Q: The target is a GntR-family transcriptional regulator from Lachnospiraceae, or perhaps one domain of it; such proteins typically bind DNA and control genes. The binder is a 90-residue miniprotein. What are the two starting sequences?
Target: MLEIAPRQNDQSLKQYVFATLSQNIVRLNLKPGEKLNEAEISELLGISRTPIREALLDLAEKKLVVIRPRSGTFVSFIDMDIVAQFLYLRTVVERDLSRMACDCLSPDDIDRLHENIAIQKYYYETSKPNKLLECDIRFHGEIYRICKKEFLSDVISNLSIHFDRIRYLSMTKREFILKISEHENYLHALENGDVQAAMAISDEHMAHTFEDYEWIKEAFPHYIGSSEG
Starting binder: SLAELFGLEKSGKVDIDDDDVDDILDKVKGKMPPDVLARLEAILDEVKDGKLSYGQFVVAVVKLVDEVPGQVEDSTFQEVLEEVRKHIVR

Folding the sequences together gives this model.
């Protein structure tokens, strides 16, 4: 069943359909391998088929769906090779951002990061993994902004959409509280100006993230495959 | 314990007075329903009375917004946090 949010004031119909379908794919309401029915989506959203078809083309470009001639459109499987390359990218970049953040961090930045962690704890406690995912993305994105790397943050966010499904799954685990503790330890290192600790904690966090994703691969093997089909 | 991990951390004292509360409410008046605004005022009064740390304030406001889905825009929520954050005692 689709979760349907209100359309934002400045969204075109195509943008709205794209956002709605991508969120439902990320949250696994639309599961890997599932066939998407344009007519059903059109009826549920009250939107004609043209913007839906255009949104499906955009989703295929992002590797969230696969369009098979004469067979239809299907939600893509999670491609662990893509996930591994993305984690490599984040590991290298975010280690160095940790070094820079120690020099760039303001008292207001510290307060904003503490407040994000408090909100993460609330959504973890209330079992809202979709909201927790939003907080996690915002936490890491804030580090990029502190270092004045907003364009890079946007690039990485666009690359992450395929991988966000496995992030969402990791946030349904009770053990995710340990990741929130890692965010706290990281912030303490930044507050203390401890460059070596901040870099080391960043590395450890990514290593633990990779381990969680390997666990998810074993727990949900039916979601894993090639993003091409 | 898990209770300790989920407990509210002492994240700083907030020093606001009646004028600060009024200023904050005036900035977001018309951006949320009157009943939600009244609930926000109650939370701000607890901060003013020293009953909530900043971290506790953040959780209280998140809970309020979460209980009234679609009634408070994210930008308004962020504005409330920003205004109170200015008064954290370092």
């Amino acid at each position: 069943m689709l979760e349907i949010a209100p359309r934002q004031n400045d969204q075109s119909l195509k943008q709205y359909v794209f956002a709605t379908l991508s969120q439902n794919i990320v949250r696994l309401n639309l599961k890997p391998g599932e066939k998407l029915n344009e007519a059903e989506i059109s009826e549920l959203l009250g939107i004609s088929r043209t913007p839906i078809r255009e949104a499906l083309l955009d989703l295929a470009e992002k590797k969230l769906v696969v369009i098979r001639p004469r067979s239809g459109t299907f939600v893509s499987f999670i491609d662990m090779d893509i996930v591994a390359q993305f984690l490599y990218l984040r590991t290298v970049v975010e280690r160095d951002l940790s070094r820079m953040a120690c020099d760039c961090l303001s008292p207001d930045d510290i307060d904003r990061l503490h407040e994000n962690i408090a909100i993460q704890k609330y959504y973890y406690e209330t079992s809202k993994p979709n909201k927790l995912l939003e907080c996690d993305i915002r936490f890491h994105g804030e580090i990029y902004r502190i270092c004045k790397k907003e364009f890079l943050s946007d690039v990485i966010s666009n690359l992450s959409i395929h991988f966000d499904r496995i992030r969402y799954l990791s946030m349904t685990k009770r053990e995710f509280i340990l990741k929130i503790s890692e965010h706290e330890n990281y912030l303490h290192a930044l507050e203390n100006g401890d460059v070596q600790a901040a870099m080391a904690i960043s590395d450890e966090h990514m290593a633990h993230t990779f381990e969680d994703y390997e666990w998810i691969k074993e727990a949900f093997p039916h979601y894993i495959g090639s993003s091409e089909g | 314990s898990l209770a300790e991990l989920f407990g509210l951390e002492k994240s700083g004292k907030v020093d606001i007075d009646d004028d600060d509360v009024d200023d904050i409410l005036d900035k977001v008046k018309g951006k949320m329903p009157p009943d939600v605004l009244a609930r926000l005022e109650a939370i701000l009064d607890e901060v003013k009375d020293g009953k909530l740390s900043y971290g506790q304030f953040v959780v209280a406001v998140v809970k309020l917004v979460d209980e009234v889905p679609g009634q408070v825009e994210d930008s308004t929520f962020q504005e409330v946090l920003e205004e109170v954050r200015k008064h954290i005692v370092r």

A: The modelled site lies mostly on target helices. It is rich in acidic residues (D108, D111, E115), with H114, A118, I119, K121, Y122, Y123 and E125 nearby, and the loop residue K128 at one edge. The binder covers it with helices 1, 4 and 5 and a tail after helix 5. Every structure here, and every gain, loss or tie, is a computed estimate, not a laboratory measurement.

Q: The starting design is the first incumbent. What does V62->A do, in the binder's helix 4?

A: It ranks lower, so the incumbent stays. V62 packs against the target's I119 and Y122, while A62 makes only slight contact with Y122. The binder's V59 picks up Y122, but R90 loses its packing on P107. The likely reason is size: alanine is too small to fill the space valine occupied.

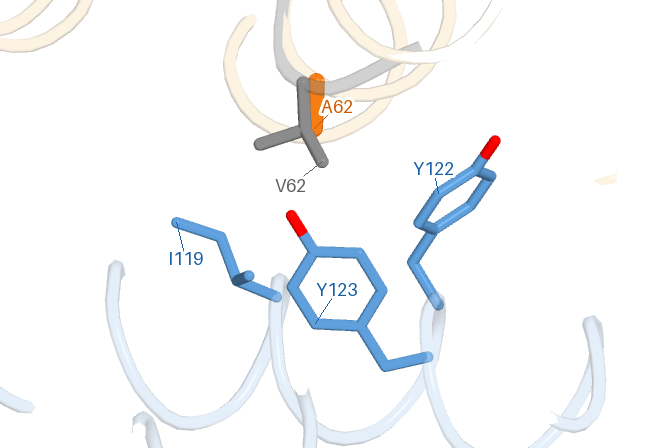
Close-up of V62->A near the target's I119, Y122 and Y123, with the old side chain gray, the new one orange and the target blue. Each close-up shows one of several predicted models, with close polar atoms joined by dashes; a bond that most other predictions lack is treated as absent in the text.

Q: And I88->V, in the tail after helix 5?

A: Predicted binding is reduced, and by a large margin; the incumbent stays. I88 packs on the target's D111. With V88, the model no longer settles on a reliable placement, so there are no new contacts to compare. Valine is one carbon shorter, and that lost reach may matter, but so large a drop isn't fully explained.

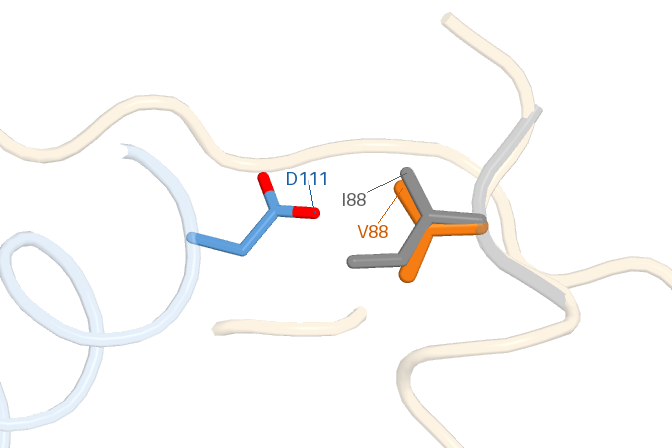
Close-up of I88->V beside the target's D111, with the variant laid onto the earlier design's pose.

Q: What about R85->D, in helix 5?

A: This swap is predicted to be strongly deleterious and is not kept. R85 forms salt bridges with the target's D108 and E115 and packs on D111 and R112, despite sharing a charge with R112. The D85 candidate has no dependable predicted pose. A plausible cause is charge: aspartate puts a negative group among acidic residues, where repulsion replaces attraction.

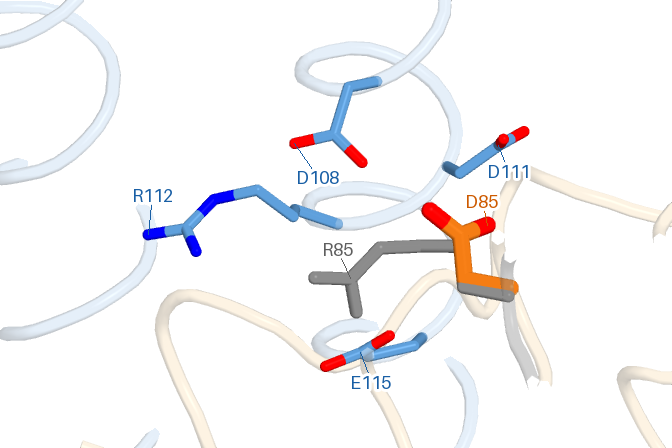
Close-up of R85->D near the target's D108, D111, R112 and E115, with the variant laid onto the earlier design's pose.

Q: Now a double swap, L5->M/E9->K, in helix 1 and the loop after it?

A: Predicted binding is essentially unchanged, and the incumbent stays. L5 only grazes the target's K121 and I177, and M5 holds no lasting contact. E9 has a salt bridge with K121 but sits near the like-charged E184; K9 has neither. Losing an attraction and a repulsion together may roughly cancel out, though the pair can't be separated.

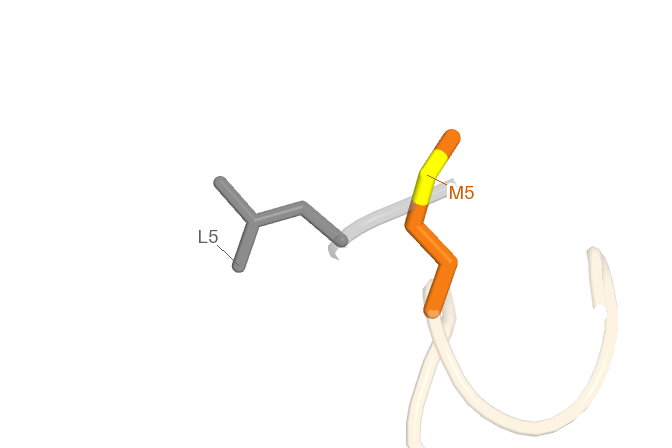
Close-up of L5->M, with the old binder laid onto the new pose and no target residue close enough to be drawn.

Q: Another pair: F6->Y/F77->W, in helices 1 and 5?

A: The candidate is inferior by the score, and the incumbent stays. F6 packs on the target's E125 and I177, whereas Y6 moves to A118 and K121. F77 packs on I119, but W77 keeps no steady contact. The binder's L8 gains H114, while D66 loses its packing on Y122 and K128. Tryptophan may be too bulky for the spot beside I119, but the two swaps came together, so neither can be blamed alone.

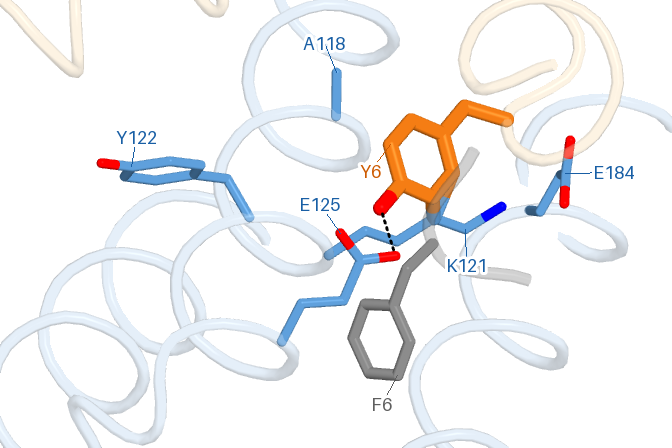
Close-up of F6->Y with the target's A118, K121, Y122, E125 and E184, the old binder laid onto the new pose.

Q: Then F6->L by itself?

A: It is predicted to be neutral, so the incumbent stays. F6's packing on the target's E125 and I177 gives way to packing on K121, plus a hydrogen bond to K121 from the binder's own backbone at position 6. Leucine is still greasy, which may be why the exchange of contacts costs nothing overall.

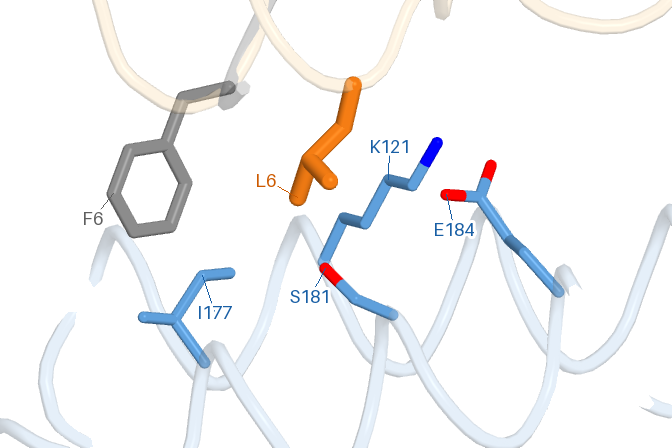
Close-up of F6->L with the target's K121, I177, S181 and E184, the old binder laid onto the new pose.

Q: What of V58->L, in helix 4?

A: It is predicted to diminish binding, and the incumbent holds. Both V58 and L58 pack on the target's E115 and I119, so the direct contacts look alike. The losses are elsewhere: the binder's D66 no longer packs on K128, nor R90 on P107. Leucine's extra bulk may be nudging the neighbours out of place.

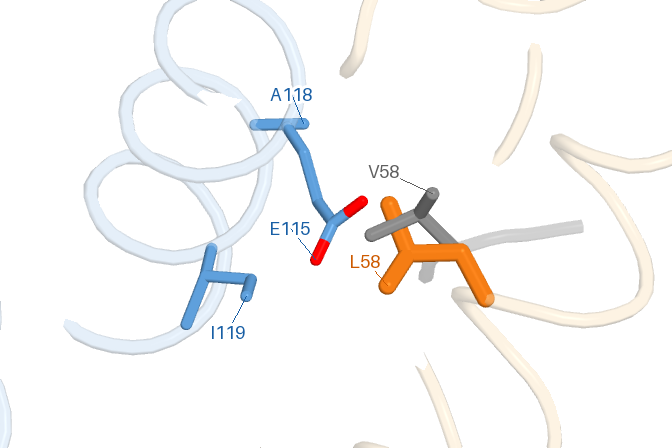
Close-up of V58->L against the target's E115, A118 and I119.

Q: Y54->L, also in helix 4?

A: This one ranks below the incumbent, which is retained. Y54 hydrogen-bonds to the target's E115; L54 only brushes it. The binder's V59 gains packing on A118 and Y122, but D66 loses packing on K128, F77 on I119 and L81 on E115. Leucine has no polar group to offer a glutamate, which probably explains part of the drop.

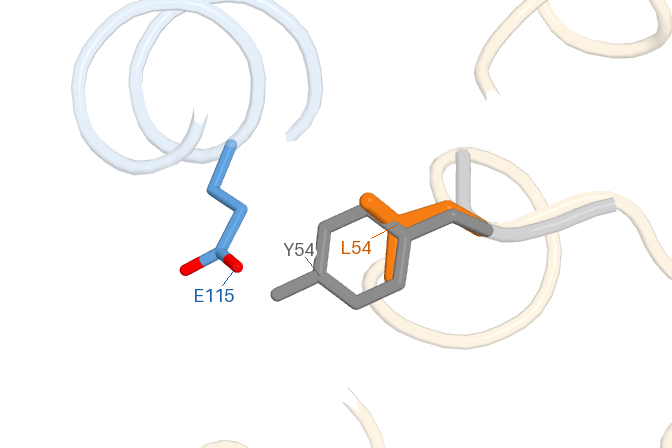
Close-up of Y54->L beside the target's E115.

Q: K63->F, further along helix 4?

A: Predicted binding is reduced, and the swap is dropped. Both K63 and F63 pack on the target's Y122. The binder's Y54 gains packing on E115, but V58 loses E115, D66 loses its packing on Y122, and R90 loses P107. Two aromatic rings might have seemed a good match, yet the gain doesn't appear; the loss of lysine's positive charge may count against it.

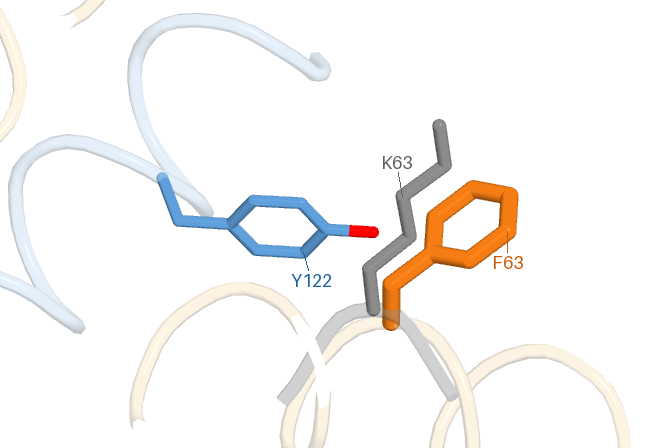
Close-up of K63->F beside the target's Y122.

Q: D66->G, near the same tyrosine?

A: It is much inferior by the score, and the incumbent stays. D66 hydrogen-bonds to the target's Y122, forms a salt bridge with K128 and packs on both. With G66 the predicted pose is no longer trustworthy. Glycine has no side chain to replace any of those contacts, which is the simplest reading.

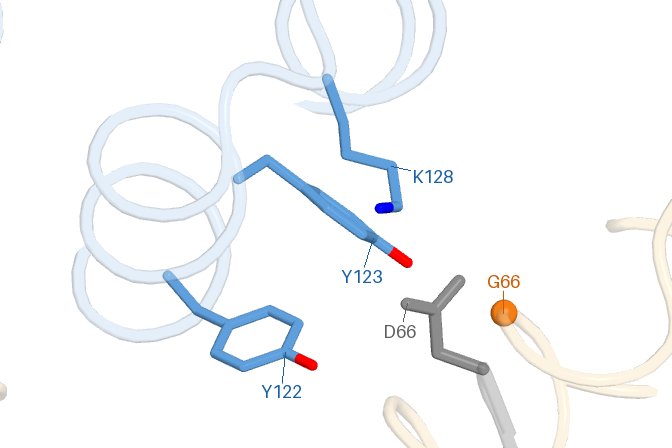
Close-up of D66->G near the target's Y122, Y123 and K128.

Q: R90->L, at the binder's last residue?

A: This is predicted to be sharply deleterious, so R90 remains. It packs on the target's P107 and forms a salt bridge with D111. The L90 candidate gives no pose worth relying on. Leucine is uncharged and can't pair with the aspartate, which likely contributes.

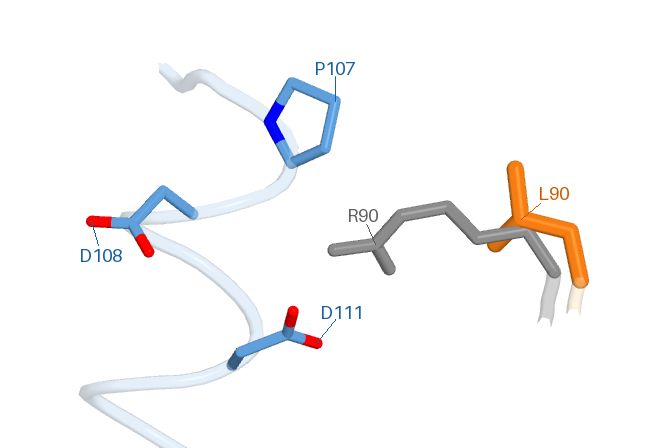
Close-up of R90->L near the target's P107, D108 and D111, with the variant laid onto the earlier design's pose.

Q: L5->Q, back in helix 1?

A: Predicted binding is improved, and this candidate becomes the incumbent. Q5 itself has no steady contact with the target, where L5 had only a glancing one. Instead, the binder's F6 and K10 both gain packing on H114. A polar side chain may simply suit a position so little buried by the target, but the contacts don't prove it.

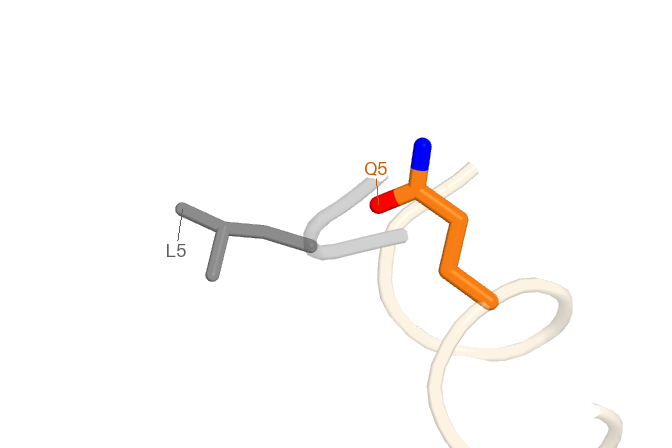
Close-up of L5->Q, with the old binder laid onto the new pose and no target residue close enough to be drawn.

Q: With Q5 in place, what does K63->D/E73->D do, in helix 4 and a loop?

A: It ranks far lower, and the incumbent stays. K63 packs on the target's Y122; D63 hydrogen-bonds to it instead. Residue 73 touches Q8 only lightly either way. The whole pose shifts: F6 gains Y122, but F6 and K10 lose H114, and L2 loses E125. Reversing the charge at 63 is a reasonable suspect, though E73->D came with it.

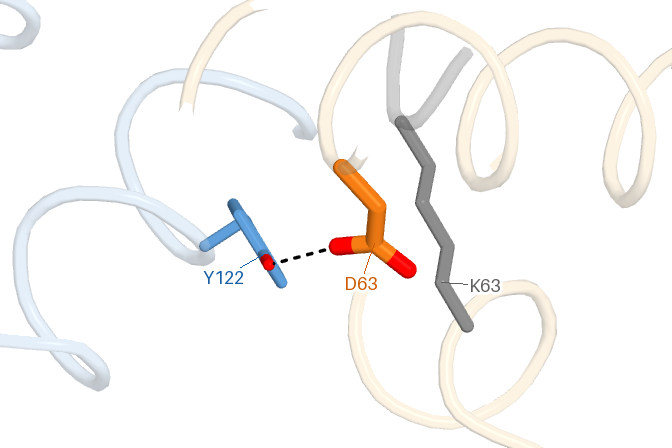
Close-up of K63->D beside the target's Y122.

Q: F6->L/G55->L, in helices 1 and 4?

A: The pair is predicted to boost binding greatly, and it becomes the incumbent. F6 packs on the target's H114, I117, A118 and K121; L6 packs on K121, Y122 and E125. G55 has no steady contact, while L55 packs on H114. The binder's L2 trades E125 for Y122, and K10 loses H114. Leucine at 55 offers a greasy surface where glycine had none, which may help. F6->L alone was neutral earlier, but that was before Q5, so the credit stays shared.

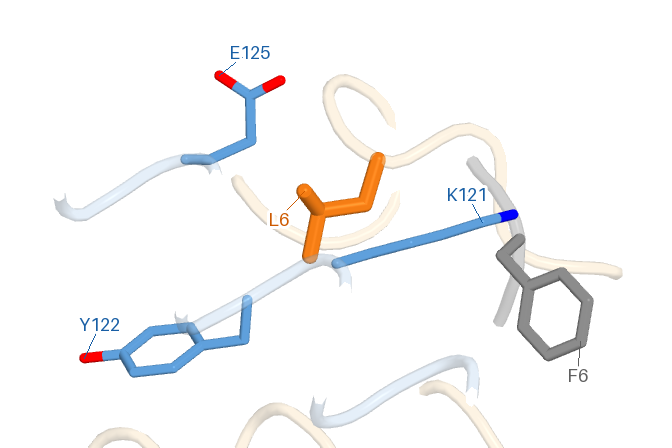
Close-up of F6->L with the target's K121, Y122 and E125, the old binder laid onto the new pose.

Q: L55->K/Q78->G, in helices 4 and 5?

A: The candidate is predicted to be worse, so the incumbent keeps L55 and Q78. K55 still packs on the target's H114. Q78 touches R138 lightly and G78 doesn't, while the binder's D74 loses its salt bridge with R138. That lost charge pair may explain some of the decline, but the two swaps can't be told apart.

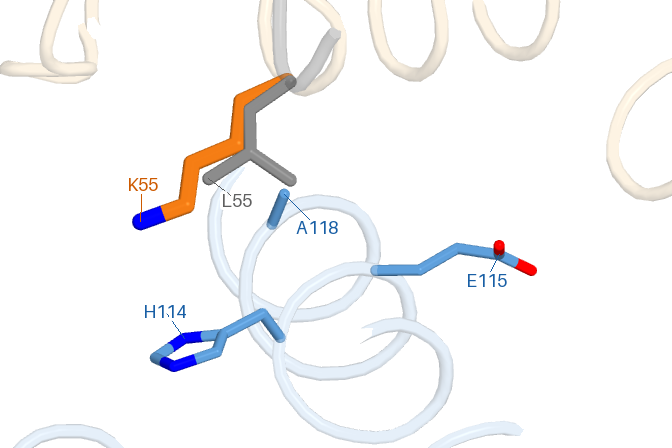
Close-up of L55->K near the target's H114, E115 and A118.

Q: And Y54->H, in helix 4?

A: It is superior by the score and becomes the incumbent. H54 keeps both the hydrogen bond to the target's E115 and the packing on it. The binder's L55 also gains E115, while L6 loses Y122. Histidine stays polar and can carry a positive charge, which may suit a glutamate; leucine, which did poorly here, offers neither.

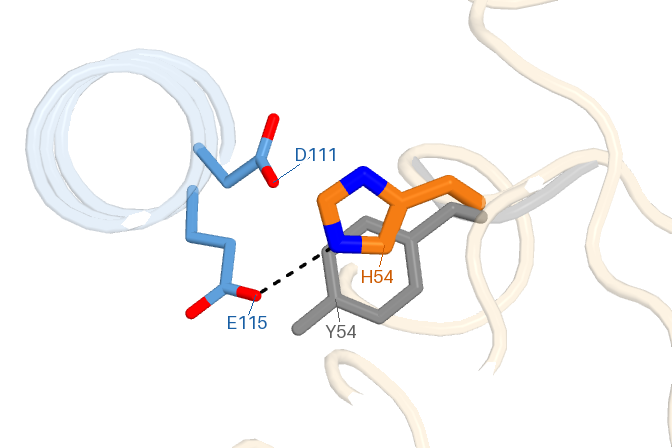
Close-up of Y54->H near the target's D111 and E115.

Q: Which design is the overall best?

A: The one just reached, carrying L5->Q, F6->L, G55->L and Y54->H. It is predicted to bind far better than the starting design, with a confident modelled interface.
Best binder: SLAEQLGLEKSGKVDIDDDDVDDILDKVKGKMPPDVLARLEAILDEVKDGKLSHLQFVVAVVKLVDEVPGQVEDSTFQEVLEEVRKHIVR

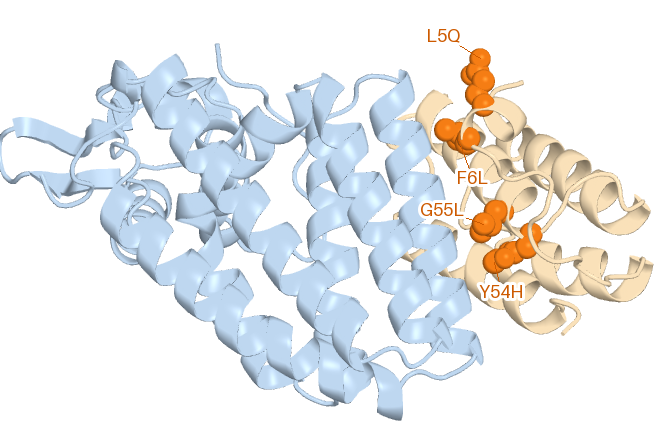
The whole final complex, with the target pale blue, the binder pale orange and the side chains that differ from the start shown as orange spheres.

Q: So what does this target want from a binder?

A: The predictions favor matching its charges first. R85 and R90 face the acidic D108, D111 and E115, and losing either arginine is costly. D66 serves Y122 and K128, and glycine can't stand in for it. Position 63 favors lysine: phenylalanine ranks lower, and aspartate does far worse, though alongside another swap.

Between those charges, the fit looks tight. V58 and V62 favor valine, with leucine too much at 58 and alanine too little at 62, and I88 doesn't tolerate even valine. Position 54 favors a polar side chain that can hydrogen-bond to E115, histidine above tyrosine, and not leucine. Leucine at 55 looks useful beside H114, and leucine at 6 is at least tolerated, but their large gain came jointly. Position 5, which barely meets the target, favors glutamine over leucine. The things to avoid are acidic side chains facing the acidic patch, lost charge pairs, and changes of size where the packing is already close.